# Reshaping a minibinder against an RpiR family regulator

The target is an RpiR family transcriptional regulator from Bacillales, possibly a single domain of it: MGVGVGQILSRIENVMPKLTQSEQKVARFVLESPEEAMLMSVQEMASRSLSSSASVVRFCRSIGLKGFPELKVALSADLAQGQKSGYFDLNKNENTAEIVDKILSNVIQSLKDTVGQLDVEMIEKVAHSLYMAPVIFAYGIGASALVAEDIAQKWLRMGKNVYAFHDIHVLTMSMANAPKGSVFIGISYSAATREVLELMKFAQKSGLTTVSFTGFGRSELSDISDFNLFTSLAPEAKVRSAATSSKHSQFFIVDVLYYAYASININDSIDKITRTRKATNELKNLPET

The starting binder has 88 residues: MTFEEFYEKLKELLEEAKDNEFMFYFLFGLIVVVAKLLGRDPSSLKDKDPKKFKLAYKAAAVVFSIYLKSGYTLDEIYEQLKEKAKRN

Here is the predicted structure of the unmutated complex.
């Protein structure tokens, strides 16, 4: 999966805390001297960053590139646009108009970065799996619980059995006994939420189709899951409002998935939405959860 | 299969699942769901752990509803549950 045009410098800043010390040396050099970096060999970059050729290659892969040639293409494209990285820190003395401009710019850049790395084929595969699923389970903690609820609300309107359980015990019993073809969506922006990882392992062991939904990058969570949805990694450590930017990117992916799902059989989807609005009260005979 | 026949087969499966505590509580919850649908008094079904039973009952009600809404027959539901009980 490649990195989108015009976004590599922002991506490098975003991933910096997750890089090894050797990879950080390479990252800092690229951020400081991007024009020179795009003209170098692997060996030359290793020398200039006080690192190794192996570390340069690992750096490229850690930021989501296939290798060094792709880095040079991405840098060239980024510099050709002539735009800032798009992310700004807030200052103590900013007025509200300045705050509005900075937050808007950060949200826009997060969305652009997310689109630039979007795997359309993966979106289609996940949408198809959800379409065929007898039930969809979605789970996340904290802010990711909001994403799970958004999924539940949207797919309920499509006539799907969908649950964003808070209680792990109800969730695990439900997953273990769910019909064949059921799907679990585990949501963790950091990709490191222990509860989500353990639930994903449980879902896999129980025979469910598994979907990870994380910030961009390889993780144990994405490795064990059948399918992967990604947002950009916003540089949230630099900006007090960065949590807002990541939420917008997560909801954006849910919306893309929702409309991709609806497009599989547009007449069927419209009919189910209409039926749900008309018949909501007729479902009151089911036990309360 | 009738709901009454399903109820009886679930009770047999419950006994077969006694060494699988996870599945045992799920099946126990499901038996109570079906008993209520048949208009029977489930109070004769003793519960050793009320909190664990309450969670299992919620999960059983949800899962049973999912199977029925998905068009599964009671025979198919039973076979699915029987296979799942053996896997763990």
């Amino acid at each position: 999966m490649g990195v989108g045009v015009g976004q590599i410098l922002s991506r490098i800043e975003n991933v910096m805390p997750k890089l090894t010390q050797s990879e950080q040396k390479v990252a800092r050099f690229v951020l400081e001297s991007p024009e020179e970096a795009m003209l170098m060999s692997v060996q030359e970059m290793a020398s200039r960053s006080l690192s190794s050729s192996a570390s340069v290659v690992r750096f490229c892969r850690s930021i989501g590139l296939k290798g060094f040639p792709e880095l040079k293409v991405a840098l060239s494209a980024d510099l050709a646009q002539g735009q800032k990285s798009g992310y700004f820190d807030l200052n103590k003395n900013e007025n509200t108009a300045e705050i509005v401009d900075k937050i808007l710019s950060n949200v826009i850049q997060s969305l652009k970065d997310t689109v630039g790395q979007l795997d359309v084929e993966m979106i289609e595969k996940v949408a198809h799996s959800l379409y065929m699923a007898p039930v969809i389970f979605a789970y996340g903690i904290g802010a990711s619980a909001l994403v799970a609820e958004d999924i539940a609300q949207k797919w309920l309107r499509m006539g799907k059995n969908v649950y964003a359980f808070h209680d792990i015990h109800v969730l695990t019993m439900s997953m273990a006994n769910a019909p064949k073809g059921s799907v679990f969506i585990g949501i963790s922006y950091s990709a490191a939420t222990r509860e989500v990882l353990e639930l994903m392992k449980f879902a896999q062991k129980s025979g469910l189709t598994t979907v990870s939904f994380t910030g961009f990058g390889r993780s144990e969570l994405s490795d064990i899951s059948d399918f992967n949805l990604f947002t950009s990694l916003a540089p949230e450590a630099k900006v007090r409002s960065a949590a807002t930017s990541s939420k917008h990117s997560q909801f954006f992916i849910v919306d893309v998935l929702y409309y991709a799902y609806a497009s599989i059989n547009i007449n069927d989807s419209i009919d189910k939405i209409t039926r749900t609005r008309k018949a909501t009260n007729e479902l009151k005979n089911l036990p309360e959860t | 299969m009738t709901f009454e026949e399903f109820y009886e087969k679930l009770k047999e499966l419950l006994e077969e699942a006694k060494d699988n505590e996870f599945m045992f509580y799920f099946l126990f919850g499901l038996i109570v769901v079906v008993a209520k649908l048949l208009g029977r008094d489930p109070s004769s079904l003793k519960d050793k752990d009320p909190k664990k039973f309450k969670l299992a009952y919620k999960a059983a009600a949800v899962v049973f509803s999912i199977y029925l809404k998905s068009g599964y027959t009671l025979d198919e539901i039973y076979e699915q549950l029987k296979e799942k009980a053996k896997r763990n």

The site centres on a target helix bearing V170, M173 and N177, flanked by F202 and the loop residues Y163, F165 and P179. The binder meets it mainly with helices 2, 3 and 4. Below, residues numbered above 100 belong to the target and all others to the binder.

All structures and binding changes here are computed predictions, not measurements. Each variant is made from, and compared with, the template, meaning the best design so far.

## 1. Y25->F + A61->V

Binder Y25 only grazes target M173, and A61 has no lasting contact. The predicted outcome is a large loss of affinity, so the starting design remains the template.

Neither new residue holds a target contact, and the interface does not explain the loss.

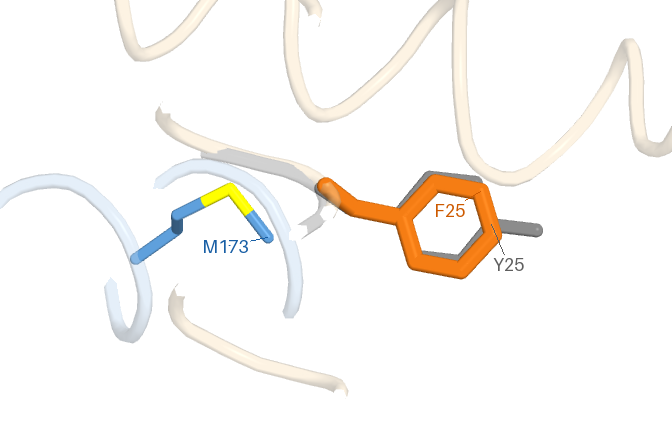
Y25->F beside target M173, with the old side chain gray, the new one orange and the target blue. Only one of the repeated predictions is pictured each time, with dashes for its possible hydrogen bonds; the text goes by what most predictions agree on, which may be fewer bonds.

## 2. F22->L + K69->Q

F22, on helix 2, lies against target T172, M173, A176 and F202, while K69 brushes N161. According to the prediction, this variant binds better, and it becomes the template.

L22 keeps M173 and F202, Q69 hydrogen-bonds to N161, and binder F26 now reaches M173. The new bond or the repacking could account for the gain.

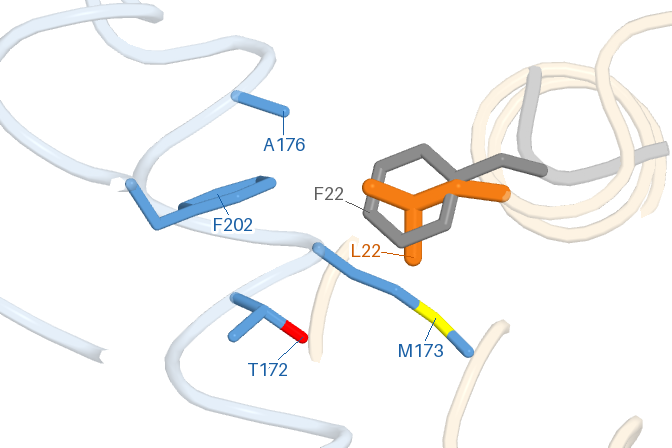
F22->L among target T172, M173, A176 and F202.

## 3. M23->F + K84->Q

Both old residues rest on target N177, and K84 also hydrogen-bonds to the A178 backbone. The variant is annotated as strongly affinity-lowering in the prediction and is dropped.

It cannot be placed reliably on the target. A rigid ring may crowd N177, or the shorter glutamine may miss the backbone.

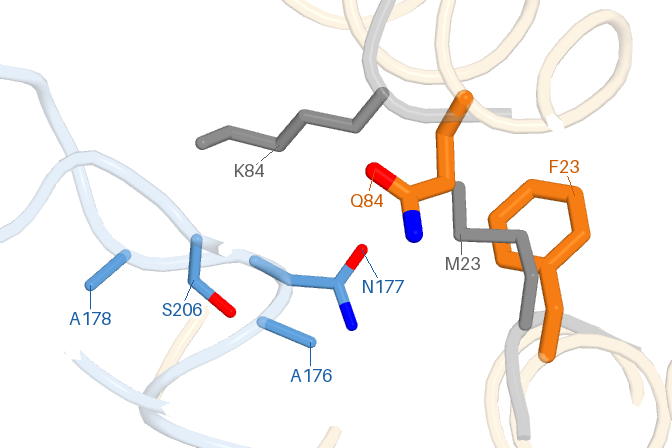
M23->F + K84->Q near target A176, N177 and A178.

## 4. L22->M + Y67->F

L22 touches target M173 and F202. Y67 lies along N177, A178 and P179 and hydrogen-bonds to the N177 backbone. The predicted outcome is a loss of affinity, and the template stands.

M22 adds T172, while F67 keeps A178 and P179 but lacks the hydroxyl for the bond, a plausible cause. Binder F26 also loses M173.

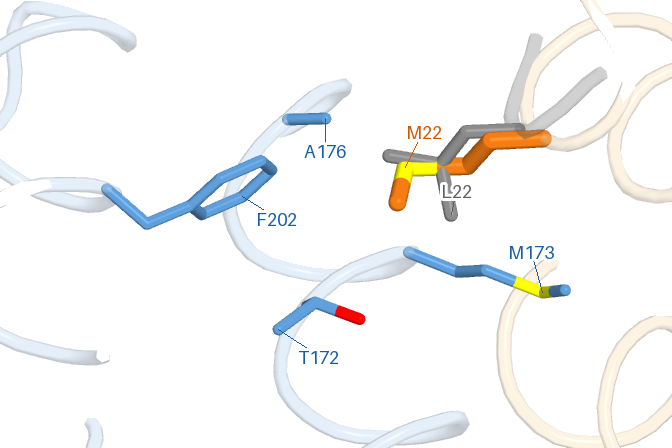
L22->M among target T172, M173, A176 and F202.

## 5. I66->R + Y67->E

I66 nestles among target P134, V135, N161 and P179, next to Y67 and its backbone bond. According to the prediction, the variant binds far worse than the template, which is kept.

No trustworthy binding mode emerges. Charged groups are costly to strip of water and probably suit this largely nonpolar patch poorly.

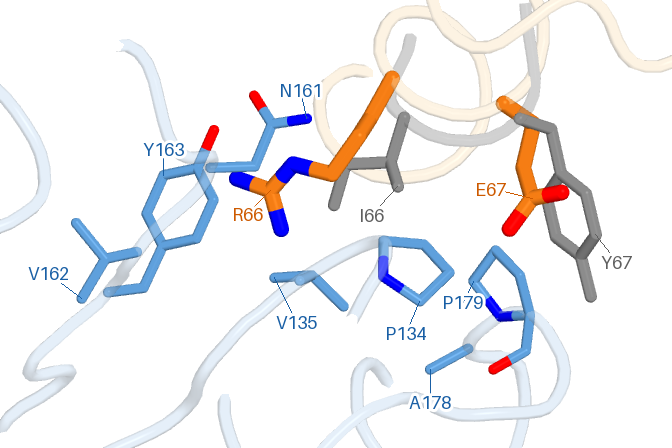
I66->R + Y67->E laid onto the template's pose, near target P134, V135, N161 and P179.

## 6. L22->V + L55->Y

L22 sits on target M173 and F202, and L55, on helix 3, meets D167, H169 and V170. The prediction marks the variant as roughly affinity-preserving, and it is not carried forward.

Y55 adds a hydrogen bond to D167, while the shorter V22 loses F202. The effects may cancel, or both may be small.

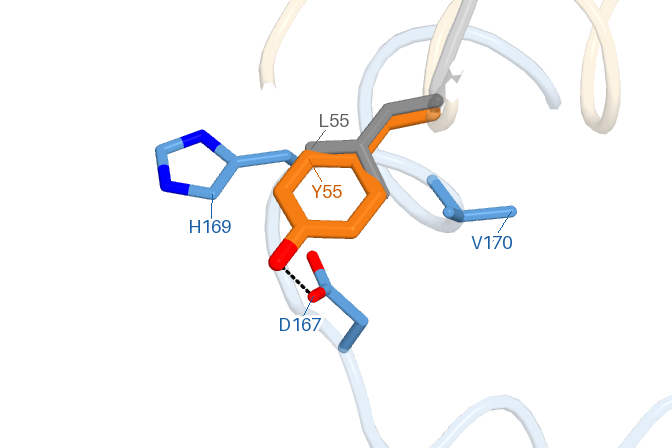
L55->Y beside target D167, H169 and V170.

## 7. L55->K + K84->R

L55 lies against the target's acidic D167, and K84, on helix 4, bonds to the A178 backbone. The predicted outcome is a gain of affinity, and both replacements enter the template.

K55 forms a salt bridge with D167 while still touching V170. R84 hydrogen-bonds to the backbone of A176, N177 and A178, as its broad guanidinium group allows. Either could supply the gain.

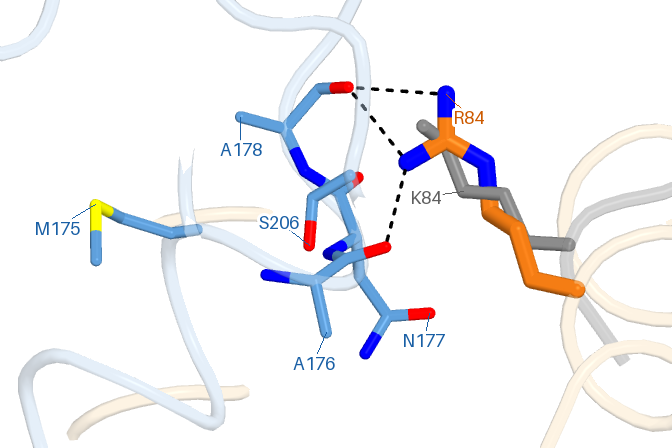
K84->R beside target A176, N177 and A178.

## 8. Y25->F + Y67->F

Y25 skims target M173, and Y67 bonds to the N177 backbone while covering A178 and P179. According to the prediction, the variant binds worse, so both tyrosines stay.

F25 still skims M173, but F67 retains only P179. The lost bond is again a suspect, although Y25->F also appears in variant 1 and may contribute.

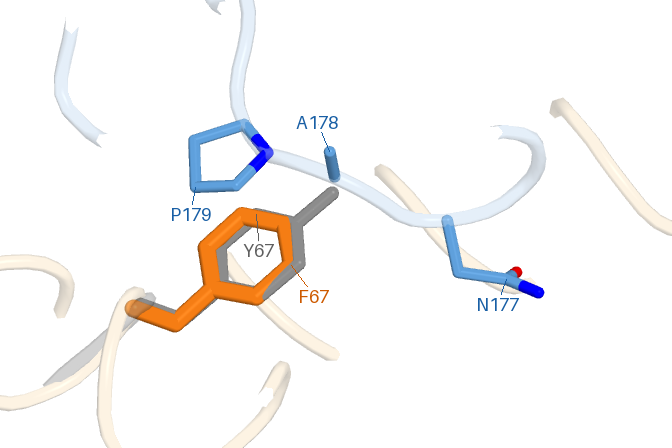
Y67->F beside target N177, A178 and P179.

## 9. L81->Y + R84->Y

Both helix 4 residues lean on target N177, with R84 bonding to the surrounding backbone. The variant is annotated as sharply lowering predicted affinity and is set aside.

Both tyrosines touch N177, but Y84 keeps only the bond to A178. The lost bonds, or the bulk of two rings, may be responsible.

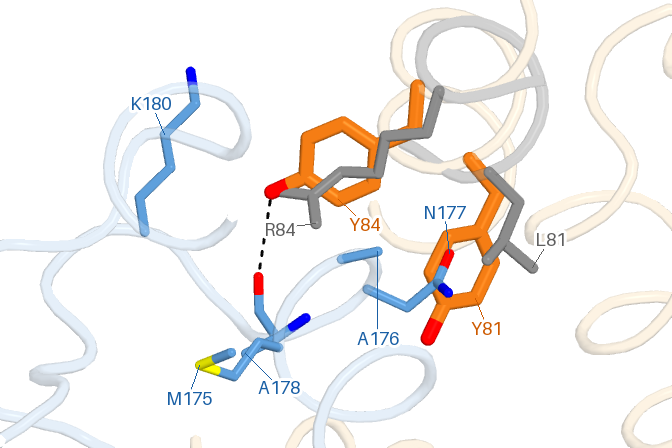
L81->Y + R84->Y near target A176, N177, A178 and K180.

## 10. A59->F + S70->Y

A59 sits against target M173, and S70 just reaches P134. The predicted outcome is a large loss of affinity, leaving the template unchanged.

The modelled complex is too uncertain to read. Phenylalanine likely needs more room than position 59 offers, though Y70 cannot be excluded.

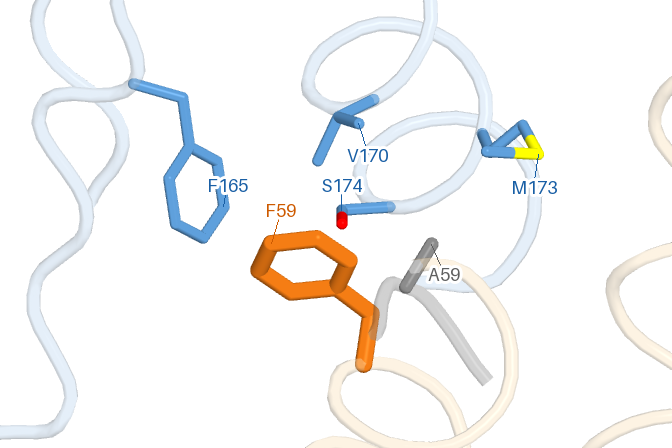
A59->F among target F165, V170, M173 and S174.

## 11. M23->Q + A56->G

M23 rests on target N177, and A56 on M173. According to the prediction, the variant binds better and takes over as the template.

Q23 hydrogen-bonds to N177, G56 nearly lets go of M173, and binder L22 picks up T172. R84 gives up its N177 backbone bond. Offering asparagine an amide partner plausibly helps, but glycine's share is unknown.

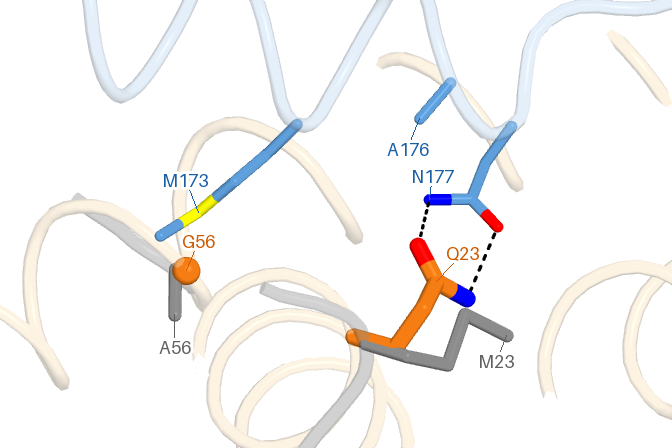
M23->Q + A56->G near target M173, A176 and N177.

## 12. K55->Y + K58->Y

K55 holds the salt bridge to target D167, and K58 stretches across F165 and V170. The prediction classes the variant as affinity-lowering, so the lysines remain.

Y58 has the same partners as before. Y55 adds M173 but trades the salt bridge for a hydrogen bond, suggesting that charge pairing outweighs extra packing here.

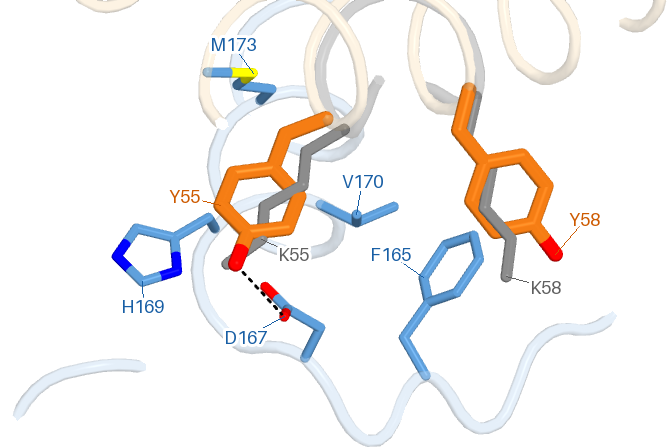
K55->Y + K58->Y near target F165, D167, V170 and M173.

## 13. V62->I + L81->I

V62 touches target Y163 and F165, and L81 touches N177. The predicted outcome is essentially no change in affinity, and the template is retained.

Both isoleucines keep those partners, so these positions seem to tolerate similar aliphatic side chains.

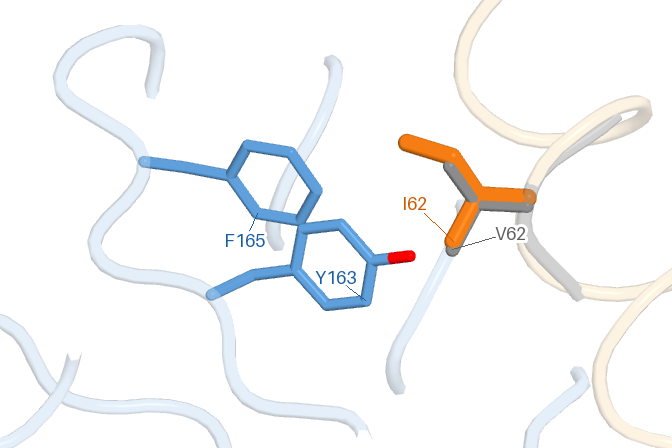
V62->I against target Y163 and F165.

## 14. F26->L + Q69->S

F26 spans target M173 and N177, and Q69 hydrogen-bonds to N161. According to the prediction, the variant binds far worse, and it is discarded.

S69 preserves the bond, but L26 loses M173. Binder A59 and Y67 also slip from S174 and A178, respectively. Losing the ring is the likelier cause, though it is not tested alone.

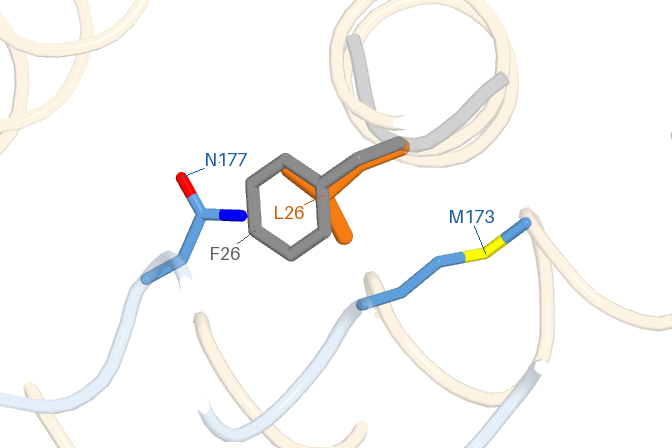
F26->L beside target M173 and N177.

## The final design and what the target wants

The best design is variant 11, carrying F22->L + M23->Q + L55->K + A56->G + K69->Q + K84->R. Its interface is confidently modelled, and it is predicted to bind far better than the start.

Final sequence: MTFEEFYEKLKELLEEAKDNELQFYFLFGLIVVVAKLLGRDPSSLKDKDPKKFKKGYKAAAVVFSIYLQSGYTLDEIYEQLKERAKRN

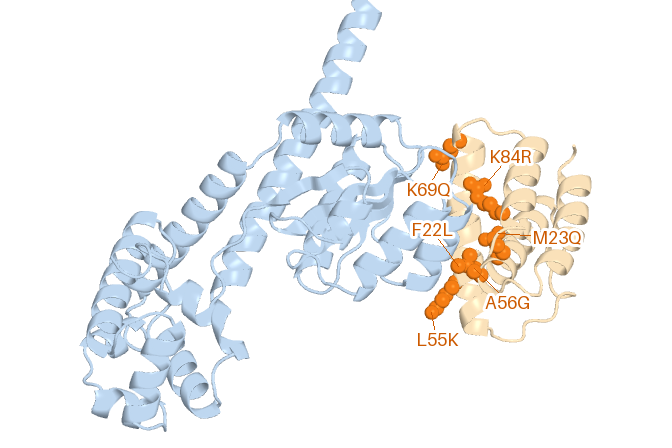
The final complex, with the target pale blue, the binder pale orange and side chains that differ from the start as orange spheres.

Because replacements come in pairs, preferences at single positions are inferences. The predictions favor a nonpolar centre: binder L22, an aromatic F26 and a small A59 around target M173, valine or isoleucine at 62 against Y163 and F165, and I66 by P134 and V135.

Around that centre they favor matched polar groups: binder K55 for target D167, Q23 for N177, Q69 for N161, and Y67 and R84 as hydrogen-bond partners for the backbone from A176 to A178.

They argue against added rings at 23, 59, 81 and 84, charges at 66 and 67, shrinking F26, replacing both K55 and K58 with tyrosine, and removing the hydroxyls of Y67 and possibly Y25.